The starting design is a 117-residue nanobody that sits against strands and loops of its target, the molybdopterin synthase sulfur carrier subunit from Basidiomycota. All structures and binding outcomes described here come from computational prediction, not measurement.

Target sequence: MSRPTITVLYFASASTATGLTTETVPIPESGQTLSELATILTARHPNASNLKEILDSSQWSVDCEMIDEPEKLVLKGGEEVAVICPVSGG

Starting design: EVQLVESGGGLVQPGRSLTLSCAASGSSSEFLPMGWYRQAPGKQRELVAAIMVSGTKYADSVKGRFTISRDNAKNSIYLQMNSLRPEDTALYYCARIDFENFFRYYWGQGTQVTVSS

Co-folded model of the target and the binder:
């Protein structure tokens, strides 16, 4: 049986770090807590040495909705997750 | 500033069809998600259909009956609503998401759809 997947959108520094604008990411059938996604994405891109710092400072949207409490949201498959980089002084 | 204008709502009988339109104006980034949401009296606003980067998404309650589409030349999206039911009665909002300057929702004013005999 195939694992469920999500689509991750990268913008700004996250896109530069990964070299991607989008990525399909498999997740466990039991679900994936959104707050843990940064660790998973970092592991998928070992050559992007600053990706963890970028993701740790970023916020997240899921299916066109900003997520205030990523530790409480469980991804189940089929979601579109956007990495929202902070707006830092220009 | 981005502005969204919905149209096409009205009163229709069950089983009939309507097409909603949403025209976007102002500066925008290509490839931003857009979609339709609805809010019935006493209920929370819910997603109906969205055109996302990864594809389209539909609420389970409208799958097979509603179709979302986009006309990039007109900077517009549409919602074709077939086989309308009384449960589809709601104020329908167009929305656009901007990721470029931090996350921002842009909402239209809403267009009323009433399905009643």
């Amino acid at each position: 049986m195939s694992r469920p997947t999500i689509t991750v959108l990268y913008f700004a520094s996250a896109s530069t770090a990964t070299g991607l604008t989008t990525e399909t990411v498999p997740i466990p059938e039991s679900g994936q807590t959104l707050s843990e996604l940064a660790t998973i994405l970092t592991a998928r891109h070992p050559n992007a040495s600053n990706l963890k710092e970028i993701l740790d400072s970023s916020q997240w949207s899921v299916d066109c909705e900003m997520i205030d409490e990523p530790e409480k949201l469980v991804l189940k498959g089929g979601e579109e997750v956007a990495v929202i980089c902070p707006v830092s002084g220009g | 500033e981005v502005q969204l204008v919905e149209s096409g709502g009205g009163l229709v009988q069950p089983g009939r069809s309507l097409t909603l339109s949403c025209a976007a104006s102002g500066s925008s980034s290509e490839f931003l998600p857009m979609g339709w949401y609805r809010q019935a009296p006493g209920k929370q606003r819910e997603l109906v259909a969205a055109i996302m980067v990864s594809g389209t998404k539909y609420a389970d309650s409208v799958k097979g009956r509603f179709t979302i589409s986009r006309d990039n030349a007109k900077n517009s999206i549409y919602l074709q609503m077939n086989s309308l039911r009384p449960e589809d009665t709601a104020l329908y909002y167009c929305a656009r998401i901007d990721f470029e300057n931090f996350f921002r929702y842009y909402w239209g004013q809403g267009t009323q759809v009433t399905v009643s005999s």

Numbering runs sequentially along each chain, without an antibody scheme. The binder's CDR2 lies against target Thr7, Leu9, Asp63 and Glu80. In CDR3, Phe99, Phe102 and Phe103 cover a largely hydrophobic patch that includes target Phe11, Met66 and Ile84. All three CDRs meet at target Cys64.

## Round 1: F31I and G102 in place of Phe

Binder Phe31 has no steady target contact, while Phe102 rests on target Gln59, Met66, Ile84 and Val87. What do F31I and F102G do?

The pair scores above the start and becomes the working design. Ile31 also lacks a steady contact, and Gly102 only grazes target Ile84, Cys85 and Val87. The contacts do not explain the gain, though glycine may let CDR3 settle more easily.

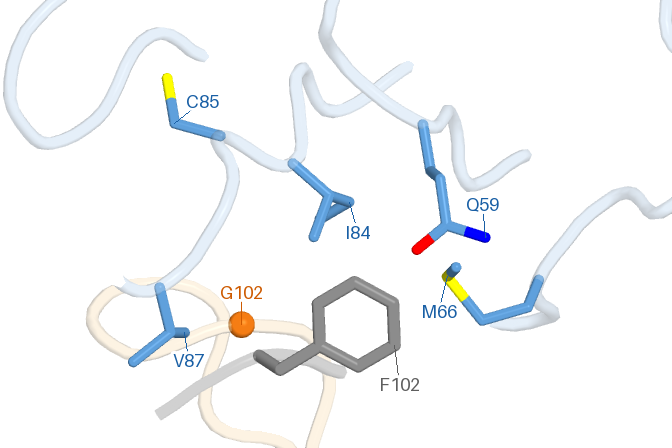
F102G beside target Gln59, Met66, Ile84 and Val87, with the old side chain gray, the new residue orange and target residues blue. Each close-up shows one of several predicted models, with close polar atoms joined by dashes; some don't hold up in repeat predictions, and the text doesn't count them.

## Round 2: I97L and Y105K

Binder Ile97 touches target Cys64, and Tyr105 hydrogen-bonds to that residue's backbone. How do I97L and Y105K fare?

They score about level with the working design, and neither is kept. Both contacts survive, while target Glu65 gains a salt bridge from Lys105 and a hydrogen bond from the binder's framework Tyr37. Added contacts do not guarantee a better prediction.

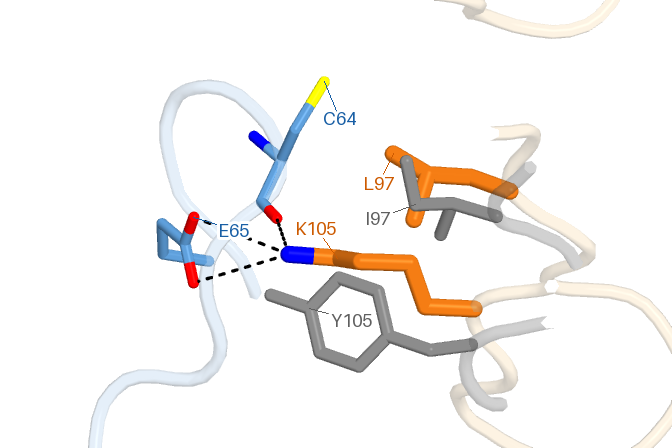
Y105K and I97L beside target Cys64 and Glu65.

## Round 3: P33K and M52Y

Binder Pro33 touches target Cys64, and Met52 lies against target Asp63, Cys64 and Glu80. What follows from P33K and M52Y?

The variant is a far poorer predicted binder and is dropped. It cannot be placed reliably on the target, so its contacts are unknown. The larger side chains may crowd the area around target Cys64.

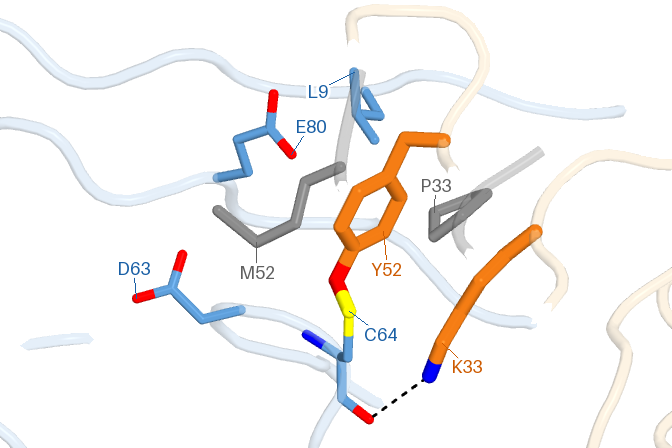
M52Y and P33K with target Leu9, Asp63, Cys64 and Glu80.

## Round 4: M52R and Y105K

With binder Met52 still against target Asp63, Cys64 and Glu80, and Tyr105 bonded to the target's Cys64 backbone, what comes of M52R and Y105K?

The combination is computed to be favorable and is carried forward. Arg52 forms a salt bridge with target Asp63, hydrogen-bonds to the target's Gly78 backbone and touches its Glu80. Lys105 and Tyr37 engage target Glu65 as in round 2, while binder Pro33 loses its contact. Positive charge plausibly suits this acidic surface, though neither replacement is tested alone.

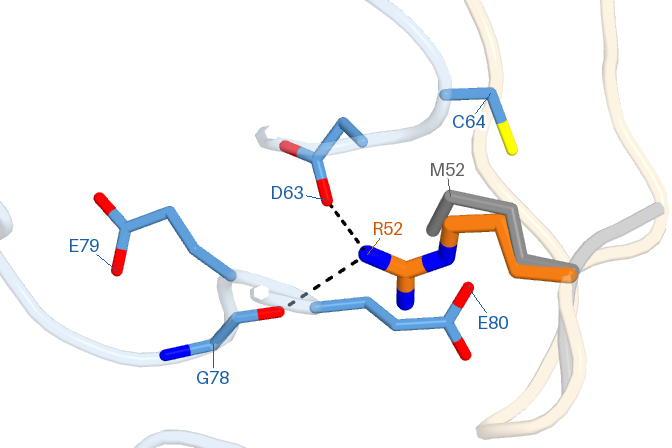
M52R with target Asp63, Cys64, Gly78 and Glu80.

## Round 5: R52K and V53W

Binder Arg52 reaches target Asp63, Gly78 and Glu80, while Val53 touches target Leu9 and makes a backbone hydrogen bond to Glu80. What happens with R52K and V53W?

The result scores far below the working design and is set aside. Lys52 keeps the salt bridge but loses the bond to target Gly78, and Trp53 spreads over target Leu9, Phe11 and Glu80. Binder Phe99 loses touch with target Leu9, suggesting that the bulky indole competes for its space.

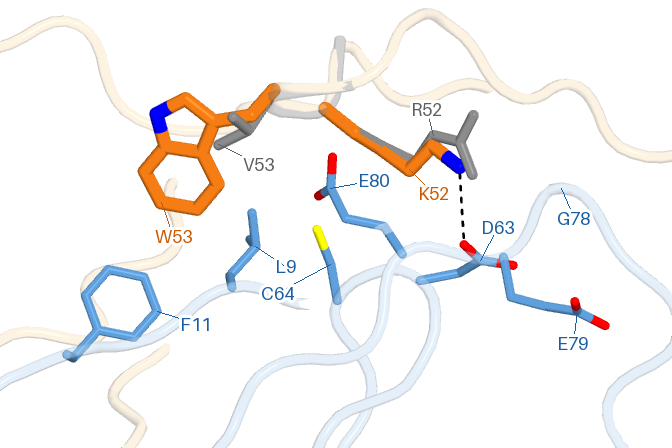
R52K and V53W with target Leu9, Phe11, Asp63, Gly78 and Glu80.

## Round 6: V53I and T56I

Binder Val53 meets target Leu9 and Glu80, whereas Thr56 has no lasting contact. What is the effect of V53I and T56I?

This variant is superior by the score and becomes the working design. Ile53 keeps valine's contacts, Ile56 finds no steady partner, and binder Ser54 now also packs against target Glu80. One extra carbon at 53 may improve the fit, although an indirect effect from 56 is also possible.

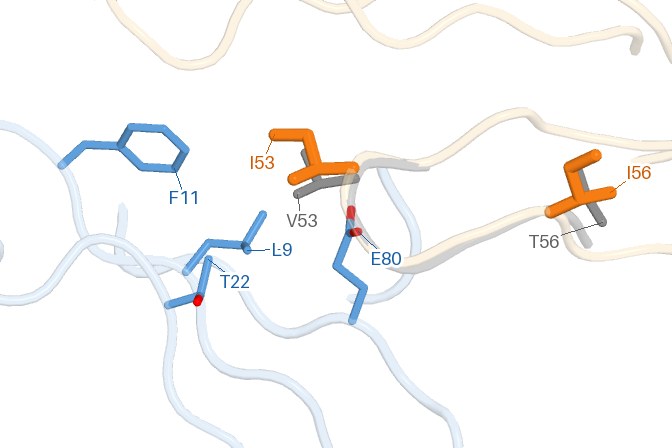
V53I and T56I with target Leu9, Phe11, Thr22 and Glu80.

## Round 7: R52I and G102L

Binder Arg52 bonds to target Asp63 and Gly78, and Gly102 just brushes target Ile84 and Val87. How do R52I and G102L compare?

They are computed to be strongly unfavorable and are not kept. Ile52 touches target Cys64 and Glu80 without arginine's polar bonds, and Leu102 rests on target Val87. The cost may come from branching at 52, renewed bulk at 102, or both.

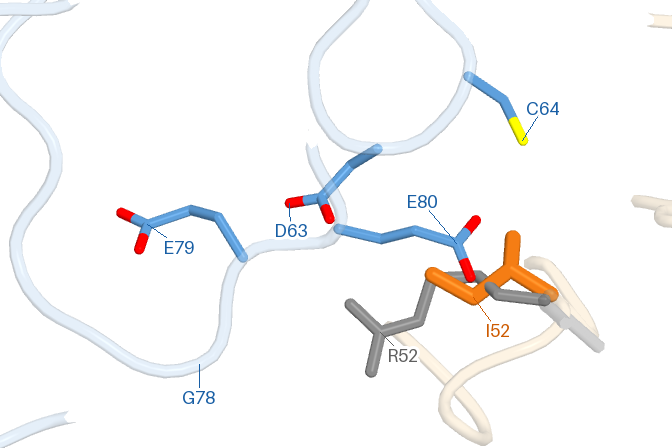
R52I with target Asp63, Cys64, Gly78 and Glu80.

## Round 8: R52L and K105R

Binder Arg52 and Lys105 form salt bridges with target Asp63 and Glu65, respectively. Where do R52L and K105R leave the design?

It scores far below the working design, which stands. Leu52 touches target Asp63, Cys64 and Glu80 but cannot pair with their charges or offer a side-chain hydrogen bond. Arg105 preserves lysine's bonds. Among other shifts, binder Phe99 loses target Leu9 and Phe103 loses target Ile84, so disturbed hydrophobic packing may contribute.

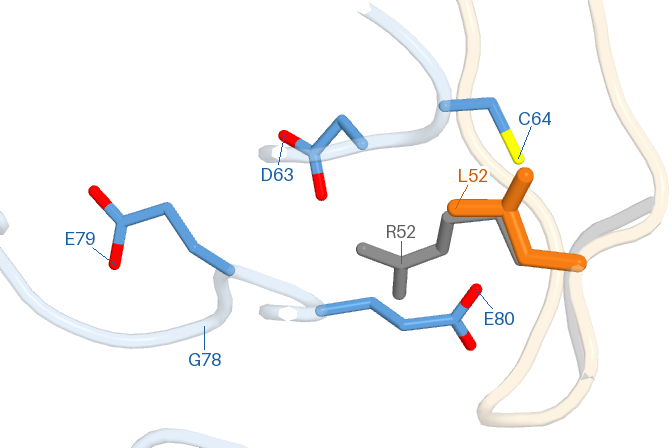
R52L with target Asp63, Cys64, Gly78 and Glu80.

## Round 9: K57R and G102I

Binder Lys57 lies along target Asp63 and forms a salt bridge with it, while Gly102 skims target Ile84 and Val87. What do K57R and G102I bring?

They give a much poorer predicted binder and are discarded. Arg57 retains the bridge but not the packing, and Ile102 contacts target Val87. Together with rounds 1 and 7, this hints that glycine suits position 102, though no round isolates it.

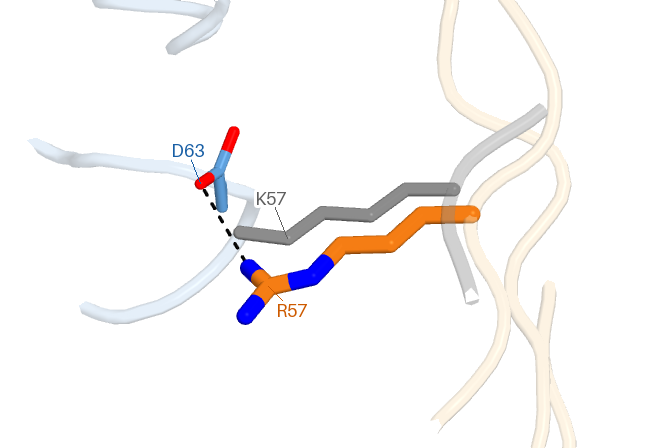
K57R beside target Asp63.

## Round 10: I31G and R52L

Binder Ile31 has no steady partner, while Arg52 engages target Asp63, Gly78 and Glu80. What results from I31G and R52L?

The pair is inferior by the score and is dropped. Gly31 makes no steady contact, and Leu52 again offers only packing. Binder Lys57 picks up the bond to target Gly78, but Ser54 no longer packs against target Glu80. Leucine may fit this polar site poorly.

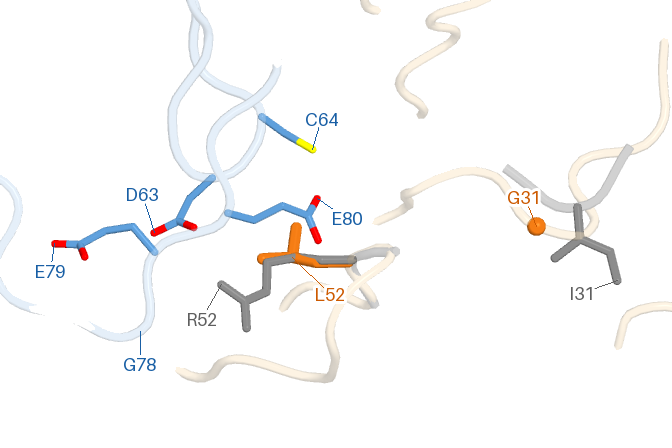
R52L and I31G with target Asp63, Cys64, Gly78 and Glu80.

## Round 11: R52M and E100D

Binder Arg52 bonds to target Asp63 and Gly78, and Glu100 leans on target Phe11. How do R52M and E100D turn out?

The score is about unchanged, and the working design stays. Met52 lies against target Asp63, Cys64 and Glu80, Asp100 has no steady contact, and binder Tyr37 adds packing against target Glu65. The salt bridge at 52 thus appears dispensable here, perhaps because methionine shares arginine's flexible, unbranched stem.

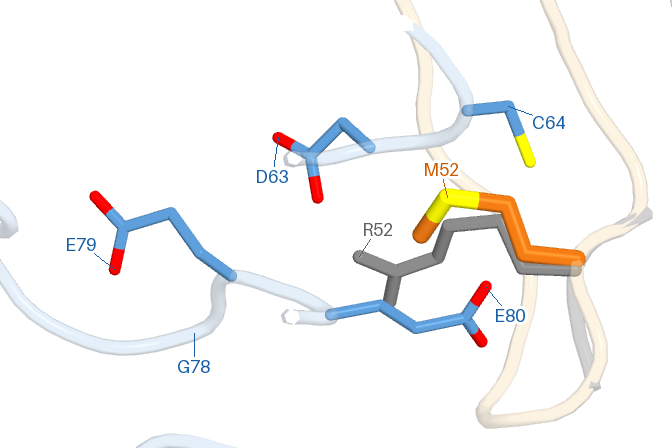
R52M with target Asp63, Cys64, Gly78 and Glu80.

## Round 12: R52L and N101G

Binder Arg52 spans target Asp63, Gly78 and Glu80, while Asn101 only grazes target Val87. What about R52L with N101G?

This pairing is computed to be unfavorable and is not adopted. Gly101 keeps the faint contact, and Leu52 packs as before. All three Leu52 variants lose ground with different partners, which suggests that leucine itself is a liability.

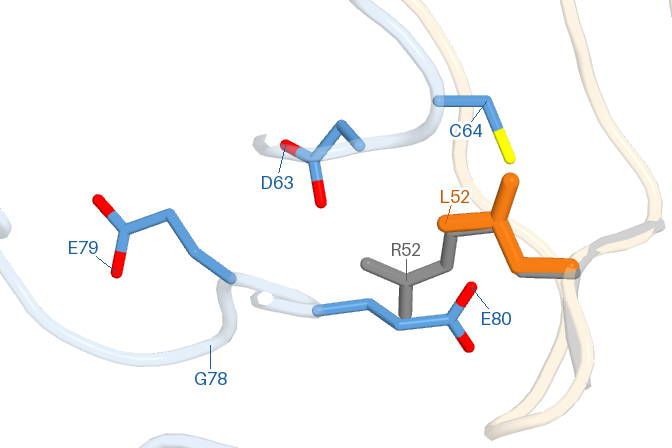
R52L beside target Asp63, Cys64, Gly78 and Glu80.

## Round 13: S54Y and F103K

Binder Ser54 touches target Thr7 and makes backbone and side-chain hydrogen bonds to Glu80, while Phe103 covers target Ser61, Cys64, Met66 and Ile84. What do S54Y and F103K do?

The variant is far inferior by the score and is dropped. No dependable binding arrangement emerges. Tyrosine may be too large for serine's place, and lysine would put a charge on a mostly nonpolar patch.

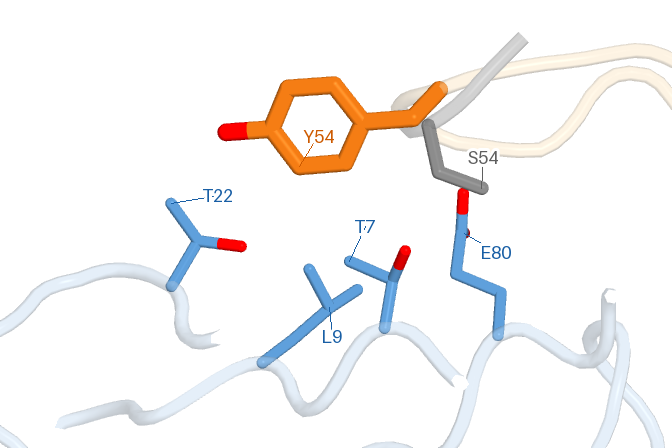
S54Y with target Thr7, Leu9, Thr22 and Glu80.

## Round 14: I53V and K105Y

Binder Ile53 meets target Leu9 and Glu80, and Lys105 bonds to target Cys64 and Glu65. What happens when I53V and K105Y restore the starting residues?

The result scores below the working design, so Ile53 and Lys105 stay. Val53 keeps the same partners, but binder Ser54 loses its packing against target Glu80. Tyr105 holds the target's Cys64 backbone without the salt bridge to Glu65. Either loss could account for the decline.

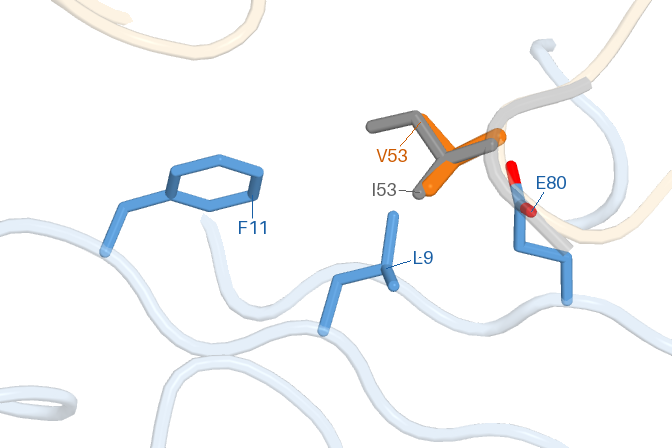
I53V with target Leu9, Phe11 and Glu80.

## Round 15: S54Y and F103P

With binder Ser54 against target Thr7 and Glu80, and Phe103 on target Ser61, Cys64, Met66 and Ile84, how do S54Y and F103P fare?

They are computed to be highly unfavorable and are left behind. The modelled complex is too uncertain to assign contacts. Proline removes the aromatic ring and may distort CDR3, but Tyr54, shared with round 13, could explain both results.

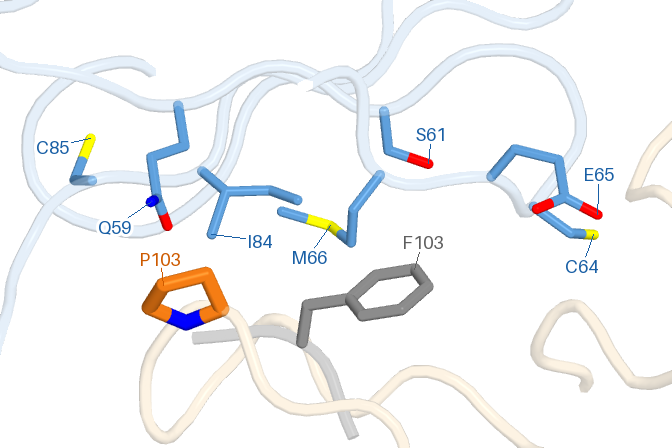
F103P with target Ser61, Cys64, Met66 and Ile84.

## Round 16: F99R and F103Y

Binder Phe99 rests on target Leu9, Phe11, Ala82 and Ile84, and Phe103 on target Ser61, Cys64, Met66 and Ile84. What follows from F99R and F103Y?

The variant is a far poorer predicted binder and is not kept. Its placement on the target is unreliable. A charge and a hydroxyl are probably costly to bury on this patch, though their effects cannot be separated.

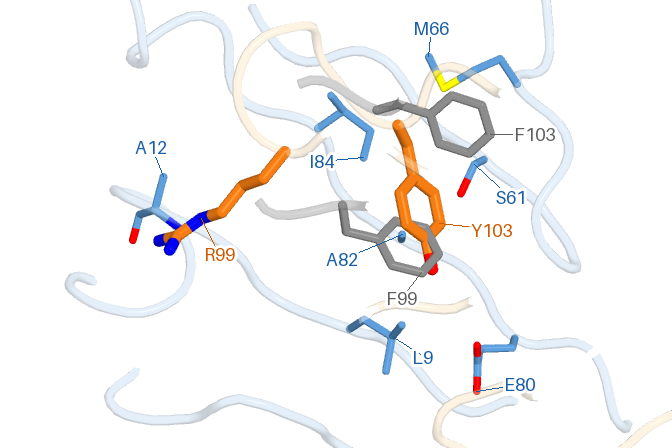
F103Y and F99R with target Leu9, Ser61, Met66, Ala82 and Ile84.

## What the predictions favor

The best design is the one from round 6, carrying F31I, M52R, V53I, T56I, F102G and Y105K. It scores far above the start, and its interface is predicted with moderate confidence.

Final design: EVQLVESGGGLVQPGRSLTLSCAASGSSSEILPMGWYRQAPGKQRELVAAIRISGIKYADSVKGRFTISRDNAKNSIYLQMNSLRPEDTALYYCARIDFENGFRKYWGQGTQVTVSS

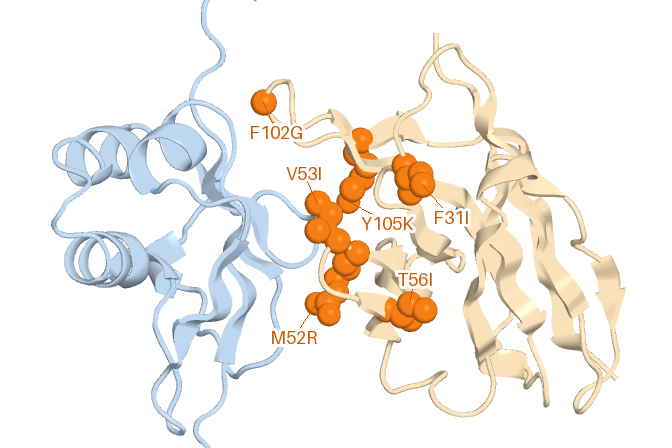
The final complex, with the target pale blue, the binder pale orange and side chains that differ from the start as orange spheres.

The predictions favor a hydrophobic core flanked by polar bonds. Binder Phe99 and Phe103 cover the target's Leu9, Phe11, Met66 and Ile84, supported by medium-sized aliphatic side chains at binder positions 53 and 97. Small, polar Ser54 bonds to target Glu80. Arg52 and Lys57 pair with target Asp63, while Lys105 and Tyr37 engage target Glu65. Methionine also appears tolerated at 52, and glycine is the preferred residue at 102.

Because the replacements come in pairs, individual blame remains an inference. The predictions argue against leucine, isoleucine or tyrosine at binder position 52, large rings at 53 or 54, bulk at 102, and charged, more polar or proline substitutes for the phenylalanines at 99 and 103.